# Fitting a minibinder to the strands of a nucleotide hydrolase

How does a helix grip a β-strand? Both are built around backbone hydrogen bonds, but a helix uses most of its own internally. It has to reach a strand's free backbone groups with side chains, while also fitting around whatever greasy or charged groups lie nearby. That is the problem posed by this site on the asymmetrical bis(5'-nucleosyl)-tetraphosphatase from Mesorhabditis, a patch of strands and neighbouring loops.

Target sequence: MARSAGLFLVKLSNSEEPLFLLLQASKHPHHWSPPKGHIDPGESDLEAAIRETEEETSYKRETFEIMENSMDQISYLITESVAHPEDVGKMKTAVYWLARMSDEASNVQISSEHTNMKWVTLEEAHEKLTLPGMSDLLKKYAKLLQERH

Starting binder, 70 residues: QEPYSEEEREEAMERMFLIFRNILKQAKYLSPAEFEEALRQFEEYLKQKFSPEEFEILQQLIELLRKLAQ

Predicted complex (target, then binder):
Amino acid sequence: MARSAGLFLVKLSNSEEPLFLLLQASKHPHHWSPPKGHIDPGESDLEAAIRETEEETSYKRETFEIMENSMDQISYLITESVAHPEDVGKMKTAVYWLARMSDEASNVQISSEHTNMKWVTLEEAHEKLTLPGMSDLLKKYAKLLQERH
Amino acid sequence: QEPYSEEEREEAMERMFLIFRNILKQAKYLSPAEFEEALRQFEEYLKQKFSPEEFEILQQLIELLRKLAQ
Repeated sequence: MARSAGLFLVKLSNSEEPLFLLLQASKHPHHWSPPKGHIDPGESDLEAAIRETEEETSYKRETFEIMENSMDQISYLITESVAHPEDVGKMKTAVYWLARMSDEASNVQISSEHTNMKWVTLEEAHEKLTLPGMSDLLKKYAKLLQERH
Repeated sequence: QEPYSEEEREEAMERMFLIFRNILKQAKYLSPAEFEEALRQFEEYLKQKFSPEEFEILQQLIELLRKLAQ
């Protein structure tokens, strides 16, 4: 089963709710997701998540802190794909970590494979991220953030 | 409750058969847990795309996949 790995980057502030970074794919149907991508030979899942985040946003490893015990995954059936019609009916896995941005992180720069990016509230993340299992993953991450301030 | 055109219904049917075929082709490469999750998500697709009456009939495809994948 094909795997991808990614990071939910989160901004925390004293007076505002947490904001998560989502990127919008440039190809139809323009799905939103956290930064993520395939694991290269010789990489761990976490190493791939960090590399894909840097490639897609320009955020380097030192700009965020991986939150311990935040690893989780979703498995989903491809029911529609214009870009890859041959993938319809295949199961795929995406593995994620939650990562807290440092207060001094610079502005994000997205790759050409994405047409947009947005820092979104948890509520908006639930609206944009519709793959099976994502709602439960977001609930877990919300709980982790409440426990750590 | 009935709000889709004949074209939309035909498209959903075509995609349903494609998903069915590809789950069956992949079954030997999936763990039992992965296979059951694929079936659960296929059942959800059927529930979303078809009327309750059609879903009652089409959900039998789930058990057929279990039997054919043995």

All structures and effects here come from computation, and none from experiment. The binder has three helices, and the first two face the target. Each mutant is made from the running best, initially the starting binder, and compared with it. Substitutions always refer to the binder.

1. I23P/L30Y/A38D changes three nonpolar contacts: I23 rests on the target's L77, while L30 and A38 lie against its M91. What would you expect this to do to the strength of binding? Prediction: probably weaken it greatly. The model finds no reliable way to dock this mutant. Proline tends to disrupt a helix, and aspartate brings a charge next to methionine, so either could be responsible, as could the bulkier tyrosine.

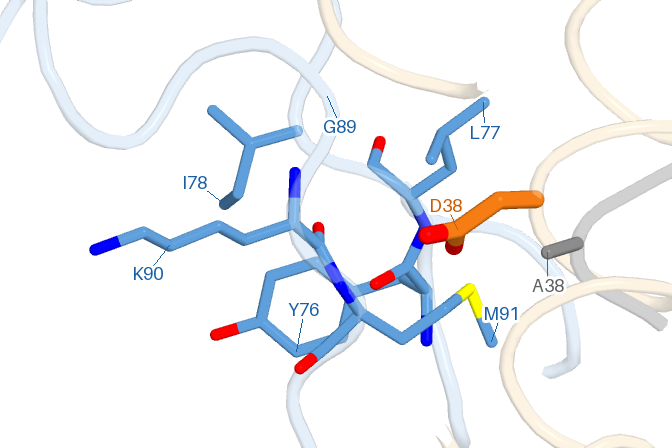
A38D, overlaid on the earlier pose near the target's L77 and M91, with the old side chain gray, the new one orange and target residues blue. Here and below, any dashes link polar atoms that lie close in one sampled model; the text counts only contacts that most of the models share.

2. In helix 1, R15 touches the target's E80 and V88, and N22 hydrogen-bonds to the backbone of V88 while sitting against G89. What is R15K/N22Y likely to do to binding? Prediction: likely diminish it sharply. No trustworthy pose emerges. Lysine keeps the charge at 15, so suspicion falls more on the tyrosine, whose ring may not fit where the helix passes close to the target's glycine.

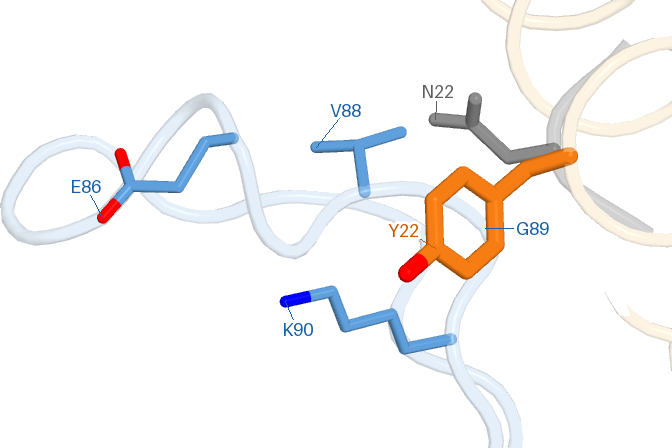
N22Y beside the target's V88, G89 and K90.

3. Q26 lies along the target's K90 and hydrogen-bonds to the backbone of M91, while E34, in helix 2, touches the target's M1. If the running best acquires Q26D/E34Q, which direction does binding move? Prediction: probably nowhere; it stays about flat. Q34 keeps the M1 contact, but the shorter D26 loses the hydrogen bond and only grazes K90. A negative charge near that lysine, or a neutral residue beside M1, may make up the difference. The starting binder stays.

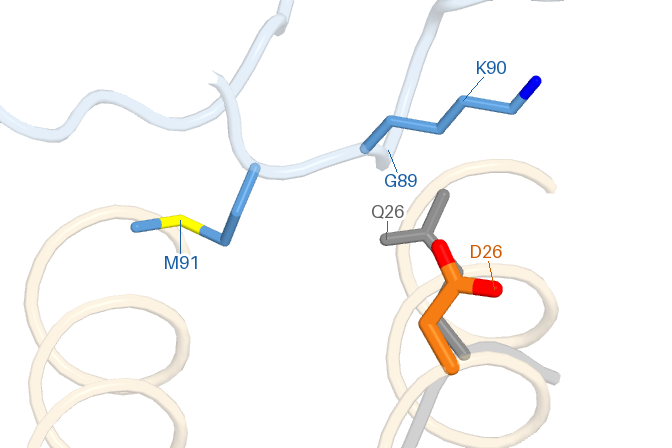
Q26D with the target's G89, K90 and M91.

4. Q26K/E34D revisits the same pair, the glutamine that contacts the target's K90 and M91 and the glutamate on its M1. What happens to binding if we go with this version? Prediction: it gets weaker. K26 loses the hydrogen bond and hardly reaches K90, D34 merely brushes M1, S75 and M91, and the binder's R15 lets go of E80. Setting lysine beside lysine plausibly adds repulsion to the cost of looser packing.

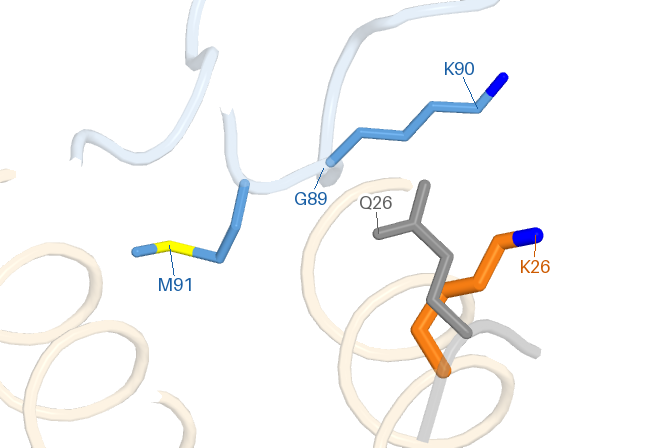
Q26K with the target's G89, K90 and M91.

5. Q26T/L30V/Q41Y alters two residues that contact the target's M91, along with Q41 in helix 2. That glutamine hydrogen-bonds to the backbone of the target's S75 and L77 and nestles against Y76, L77 and P132. What's the verdict? Prediction: very unfavourable, with much weaker binding. The complex cannot be placed with confidence. Tyrosine is unlikely to reproduce the paired hydrogen bonds of an amide, though the shortened side chains at 26 and 30 may also hurt.

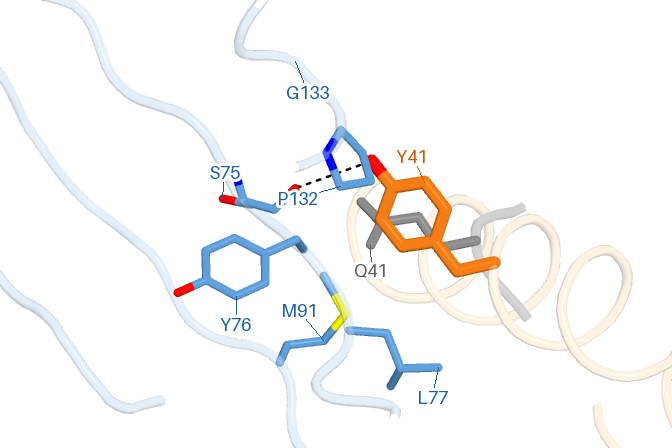
Q41Y among the target's S75, Y76, L77 and P132.

6. I19 fits against the target's L77, T79 and G89, whereas E37 only skims M91 and F42 only skims L77. What would you expect from I19F/E37Q/F42Y, if anything? Prediction: probably a large loss of binding. There is no dependable pose to inspect. A phenyl ring may be too large for the space that I19 fills, and the new hydroxyl at 42 may be unwelcome near leucine, but the effects cannot be separated.

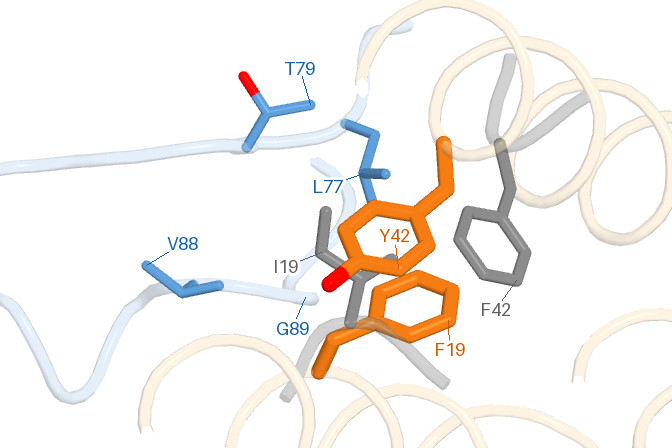
I19F and F42Y near the target's L77, T79, V88 and G89.

7. L18I/I19N/I23W reworks the greasy face of helix 1, where L18 meets the target's V88, I19 its L77, T79 and G89, and I23 its L77. What is this likely to do to binding? Prediction: likely reduce it severely. The mutant has no convincing docked position. Asparagine puts a polar group into a largely nonpolar contact and tryptophan demands far more room, so the close fit over L77 is probably spoiled.

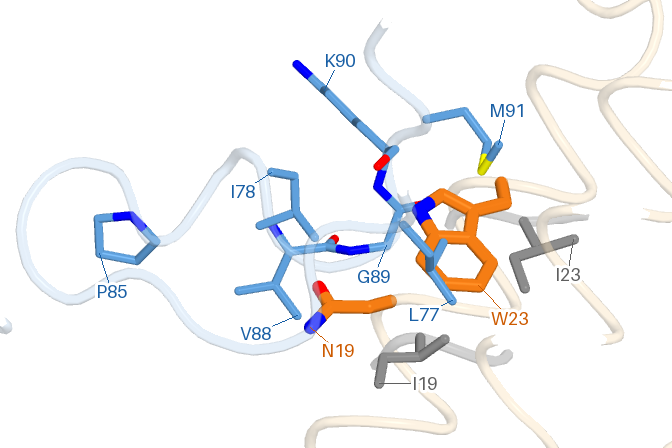
I19N and I23W, overlaid on the earlier pose beside the target's L77, V88 and G89.

8. R15 contacts the target's E80 and V88, I23 its L77, and Y45 its T79. Suppose the running best takes on R15A/I23F/Y45L: which way does binding go? Prediction: downward, most likely, and a long way. L45 still reaches T79, but A15 makes no lasting contact, and F23 leaves L77 and only brushes G89. Losing those two holds on the target is the likely cause. The larger side chain at 23 ends up making less contact.

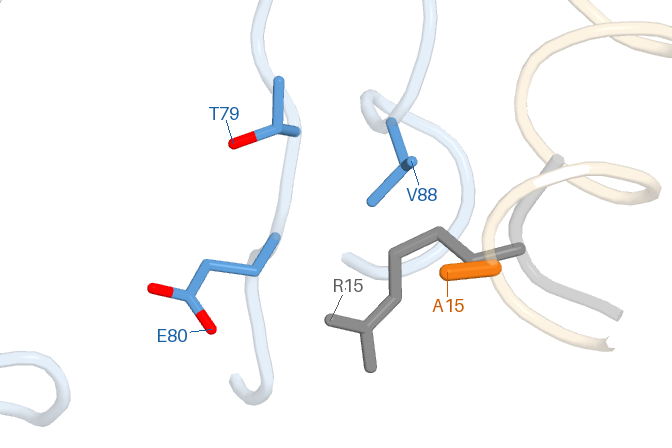
R15A near the target's T79, E80 and V88.

9. E34L/L39H pairs a substitution at the glutamate touching the target's M1 with one at a leucine that has no regular target contact. What happens to binding? Prediction: it improves. L34 lies against M1, and H39 stays clear of the target. Leucine is probably a better partner for methionine than a carboxylate, which is costly to shield from water, although an indirect effect of H39 is possible. This mutant becomes the running best.

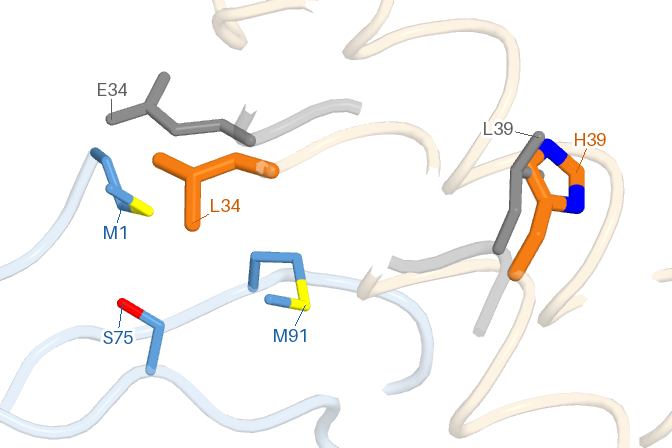
E34L and L39H, with the target's M1, S75 and M91.

10. In the new running best, R15 hydrogen-bonds to the backbone of the target's T79, N22 still bonds to V88 and touches G89, and E6 is off the interface. What's the verdict on E6P/R15K/N22V? Prediction: favourable; binding improves. K15 keeps the T79 bond, and V22 gives up its hydrogen bond but covers both G89 and K90. The binder's F42 settles onto L77 as L18 leaves V88. Compact valine may seat the helix better, though the credit belongs to the set. Since R15K also appears in mutant 2, tyrosine looks the likelier culprit there. All three substitutions are carried forward.

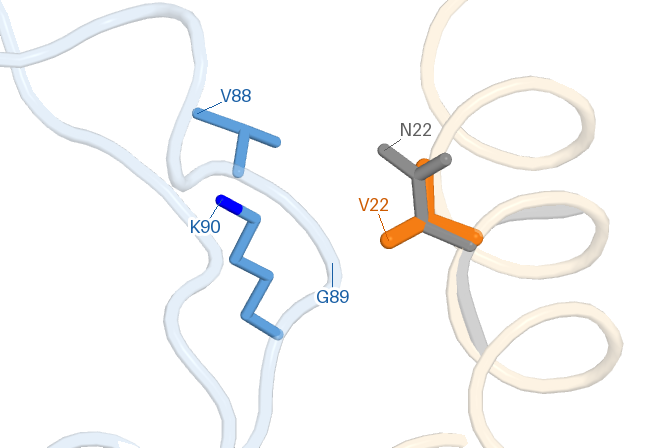
N22V beside the target's V88, G89 and K90.

11. E43R/S51T reverses a charge in helix 2 and adds a methyl group in the following loop. Neither original residue is in steady contact with the target. What effect on binding would you expect? Prediction: probably next to none. R43 and T51 also make no lasting contact, so the target presumably feels little of either. The running best is unchanged.

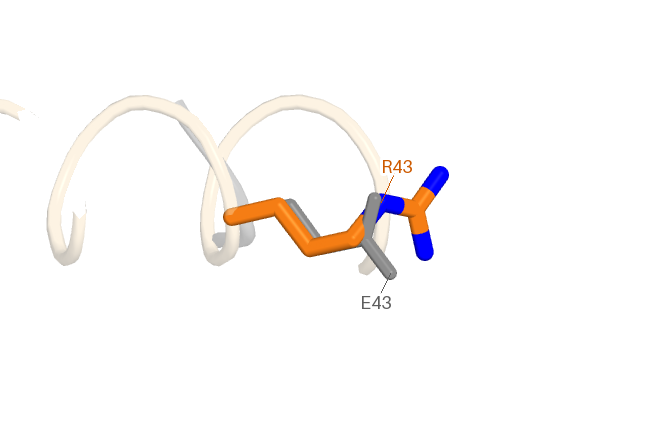
E43R, with no target residue close enough to draw.

12. Q1S/E43R/K67A changes the binder's first residue and one position each in helices 2 and 3, all outside the interface. What is it likely to do to binding? Prediction: likely very little. None of the new side chains engages the target, and these charge changes seem too remote to matter. The substitutions are set aside.

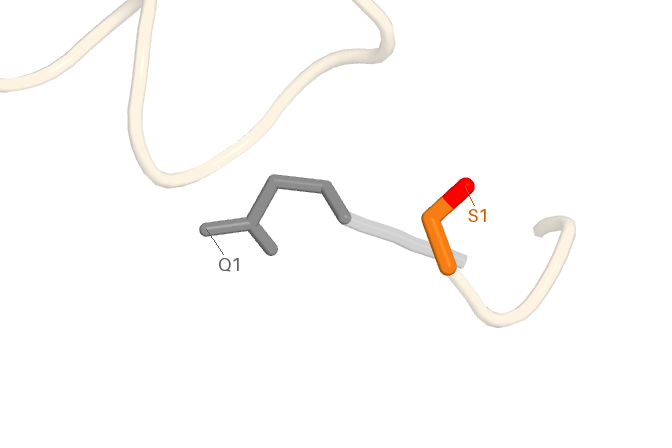
Q1S, with no target residue near enough to show.

13. S5, in the opening loop, and A33, in helix 2, have no persistent target contacts. If the running best acquires S5T/A33E, where does binding move? Prediction: probably nowhere much. T5 and E33 remain off the target. The binder's F42 slips from L77 without an evident penalty, which suggests that this contact is secondary. The mutant is not kept.

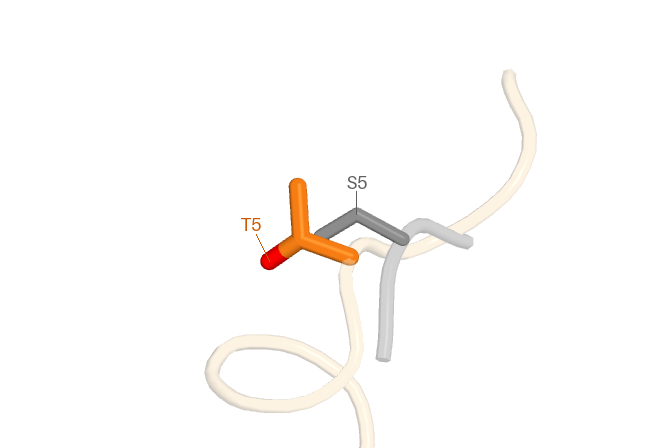
S5T, with no target residue within drawing range.

14. Q26 now hydrogen-bonds to the backbone of the target's G89 and M91, and Q41 to that of S75 and L77. What happens if we go with Q26H/Q41I? Prediction: binding gets much weaker. No credible pose is found. Isoleucine's side chain cannot form hydrogen bonds, and histidine presents its nitrogens in a different geometry from glutamine, so the binder probably loses its hold on both strands at once.

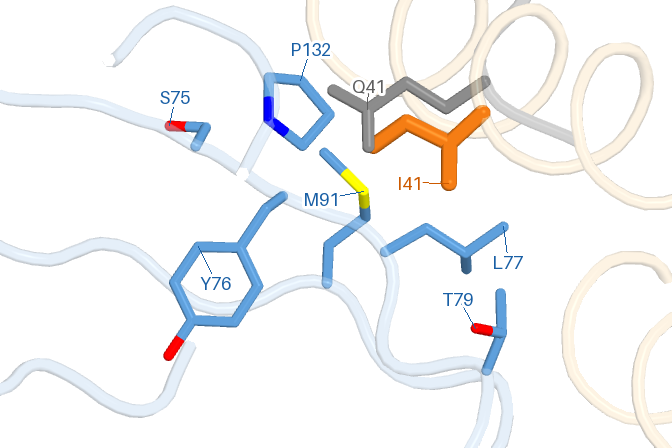
Q41I, overlaid on the earlier pose near the target's S75, Y76, L77 and P132.

15. Y4R/Y29E/E43R swaps two tyrosines for charged residues and reverses the charge at 43. None of the three originals holds a target contact. What's the verdict? Prediction: neutral, with binding about the same. The replacements make no steady contacts either. Even position 29, next to the interface residue L30, appears to tolerate very different chemistry. The running best stands.

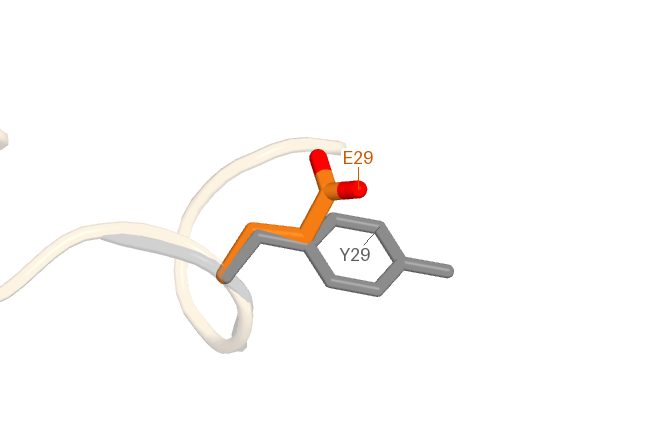
Y29E, with no target residue close enough to appear.

16. Q26R/L30I/E37Q changes the glutamine bonded to the target's G89 and M91, the loop leucine lying on its M1 and M91, and a glutamate that just reaches M91. What would you expect for binding? Prediction: probably a weakening. R26 touches K90 but brings like charges together and loses the backbone bonds, while I30 loses its contacts. The binder's I19 also leaves G89, and V22 leaves K90. Q37 and L34 both gain contact with M91, apparently too little to compensate. As with Q26K, a positive charge here looks ill suited to the neighbouring lysine.

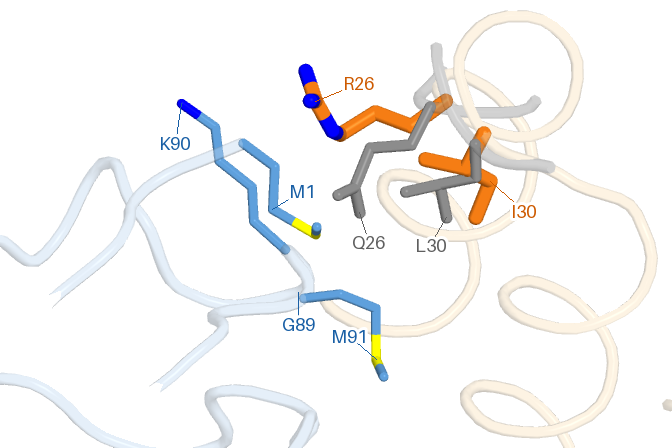
Q26R and L30I with the target's M1, G89, K90 and M91.

17. Along helix 2, Q41 bonds to the backbone of the target's S75 and L77, F42 rests on L77, and Y45 on T79. What is Q41L/F42L/Y45F likely to do to binding? Prediction: likely diminish it drastically. The model cannot settle on a reliable complex. Leucine is close to glutamine in size but lacks the amide, so stranded backbone groups are a plausible explanation. A smaller residue at 42 and the missing hydroxyl at 45 may contribute.

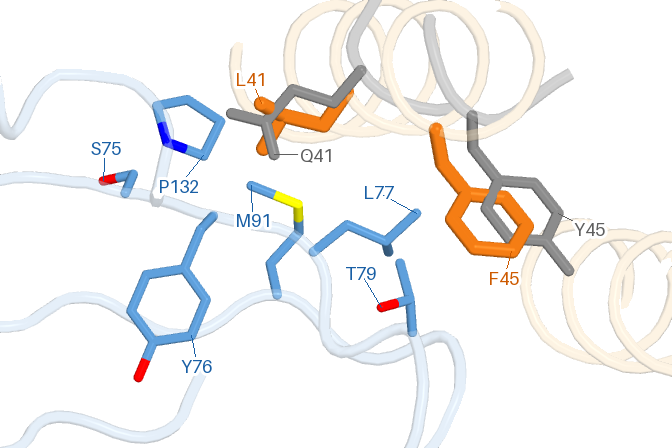
Q41L and Y45F near the target's S75, Y76, L77 and T79.

The best design overall is mutant 10, which differs from the start by E6P/R15K/N22V/E34L/L39H. Its predicted binding is far better than the starting binder's, and its interface is modelled with confidence.

Final binder: QEPYSPEEREEAMEKMFLIFRVILKQAKYLSPALFEEAHRQFEEYLKQKFSPEEFEILQQLIELLRKLAQ

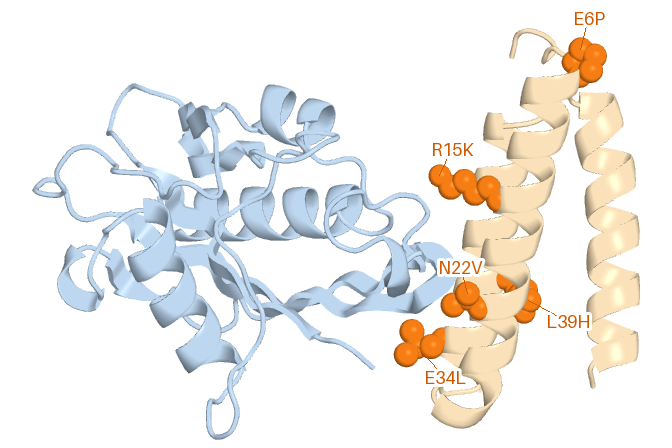
The final complex, with the target pale blue, the binder pale orange and the side chains that differ from the start as orange spheres.

What does this target want from a binder? The predictions favor side chains that hydrogen-bond to its backbone, surrounded by closely fitted nonpolar packing. Glutamine at binder position 41 bonds to the target's S75 and L77, and every mutant replacing it is predicted to bind far worse, though each carries other substitutions too. Glutamine at 26 bonds to G89 and M91, with aspartate tolerated alongside E34Q. At 15, a long basic residue, lysine or arginine, reaches the backbone of T79.

For packing, the predictions favor isoleucines at 19 and 23 over the target's L77, a compact valine at 22 against G89 and K90, and leucines at 30 and 34 with a small alanine at 38 around M1 and M91. The binder's F42 and Y45 complete the surface at L77 and T79. The things to avoid appear to be large rings at 19, 22 and 23, proline in the middle of helix 1, positive charge at 26, and loss of the amide at 41. Mutants that change only positions away from the interface leave predicted binding about where it was.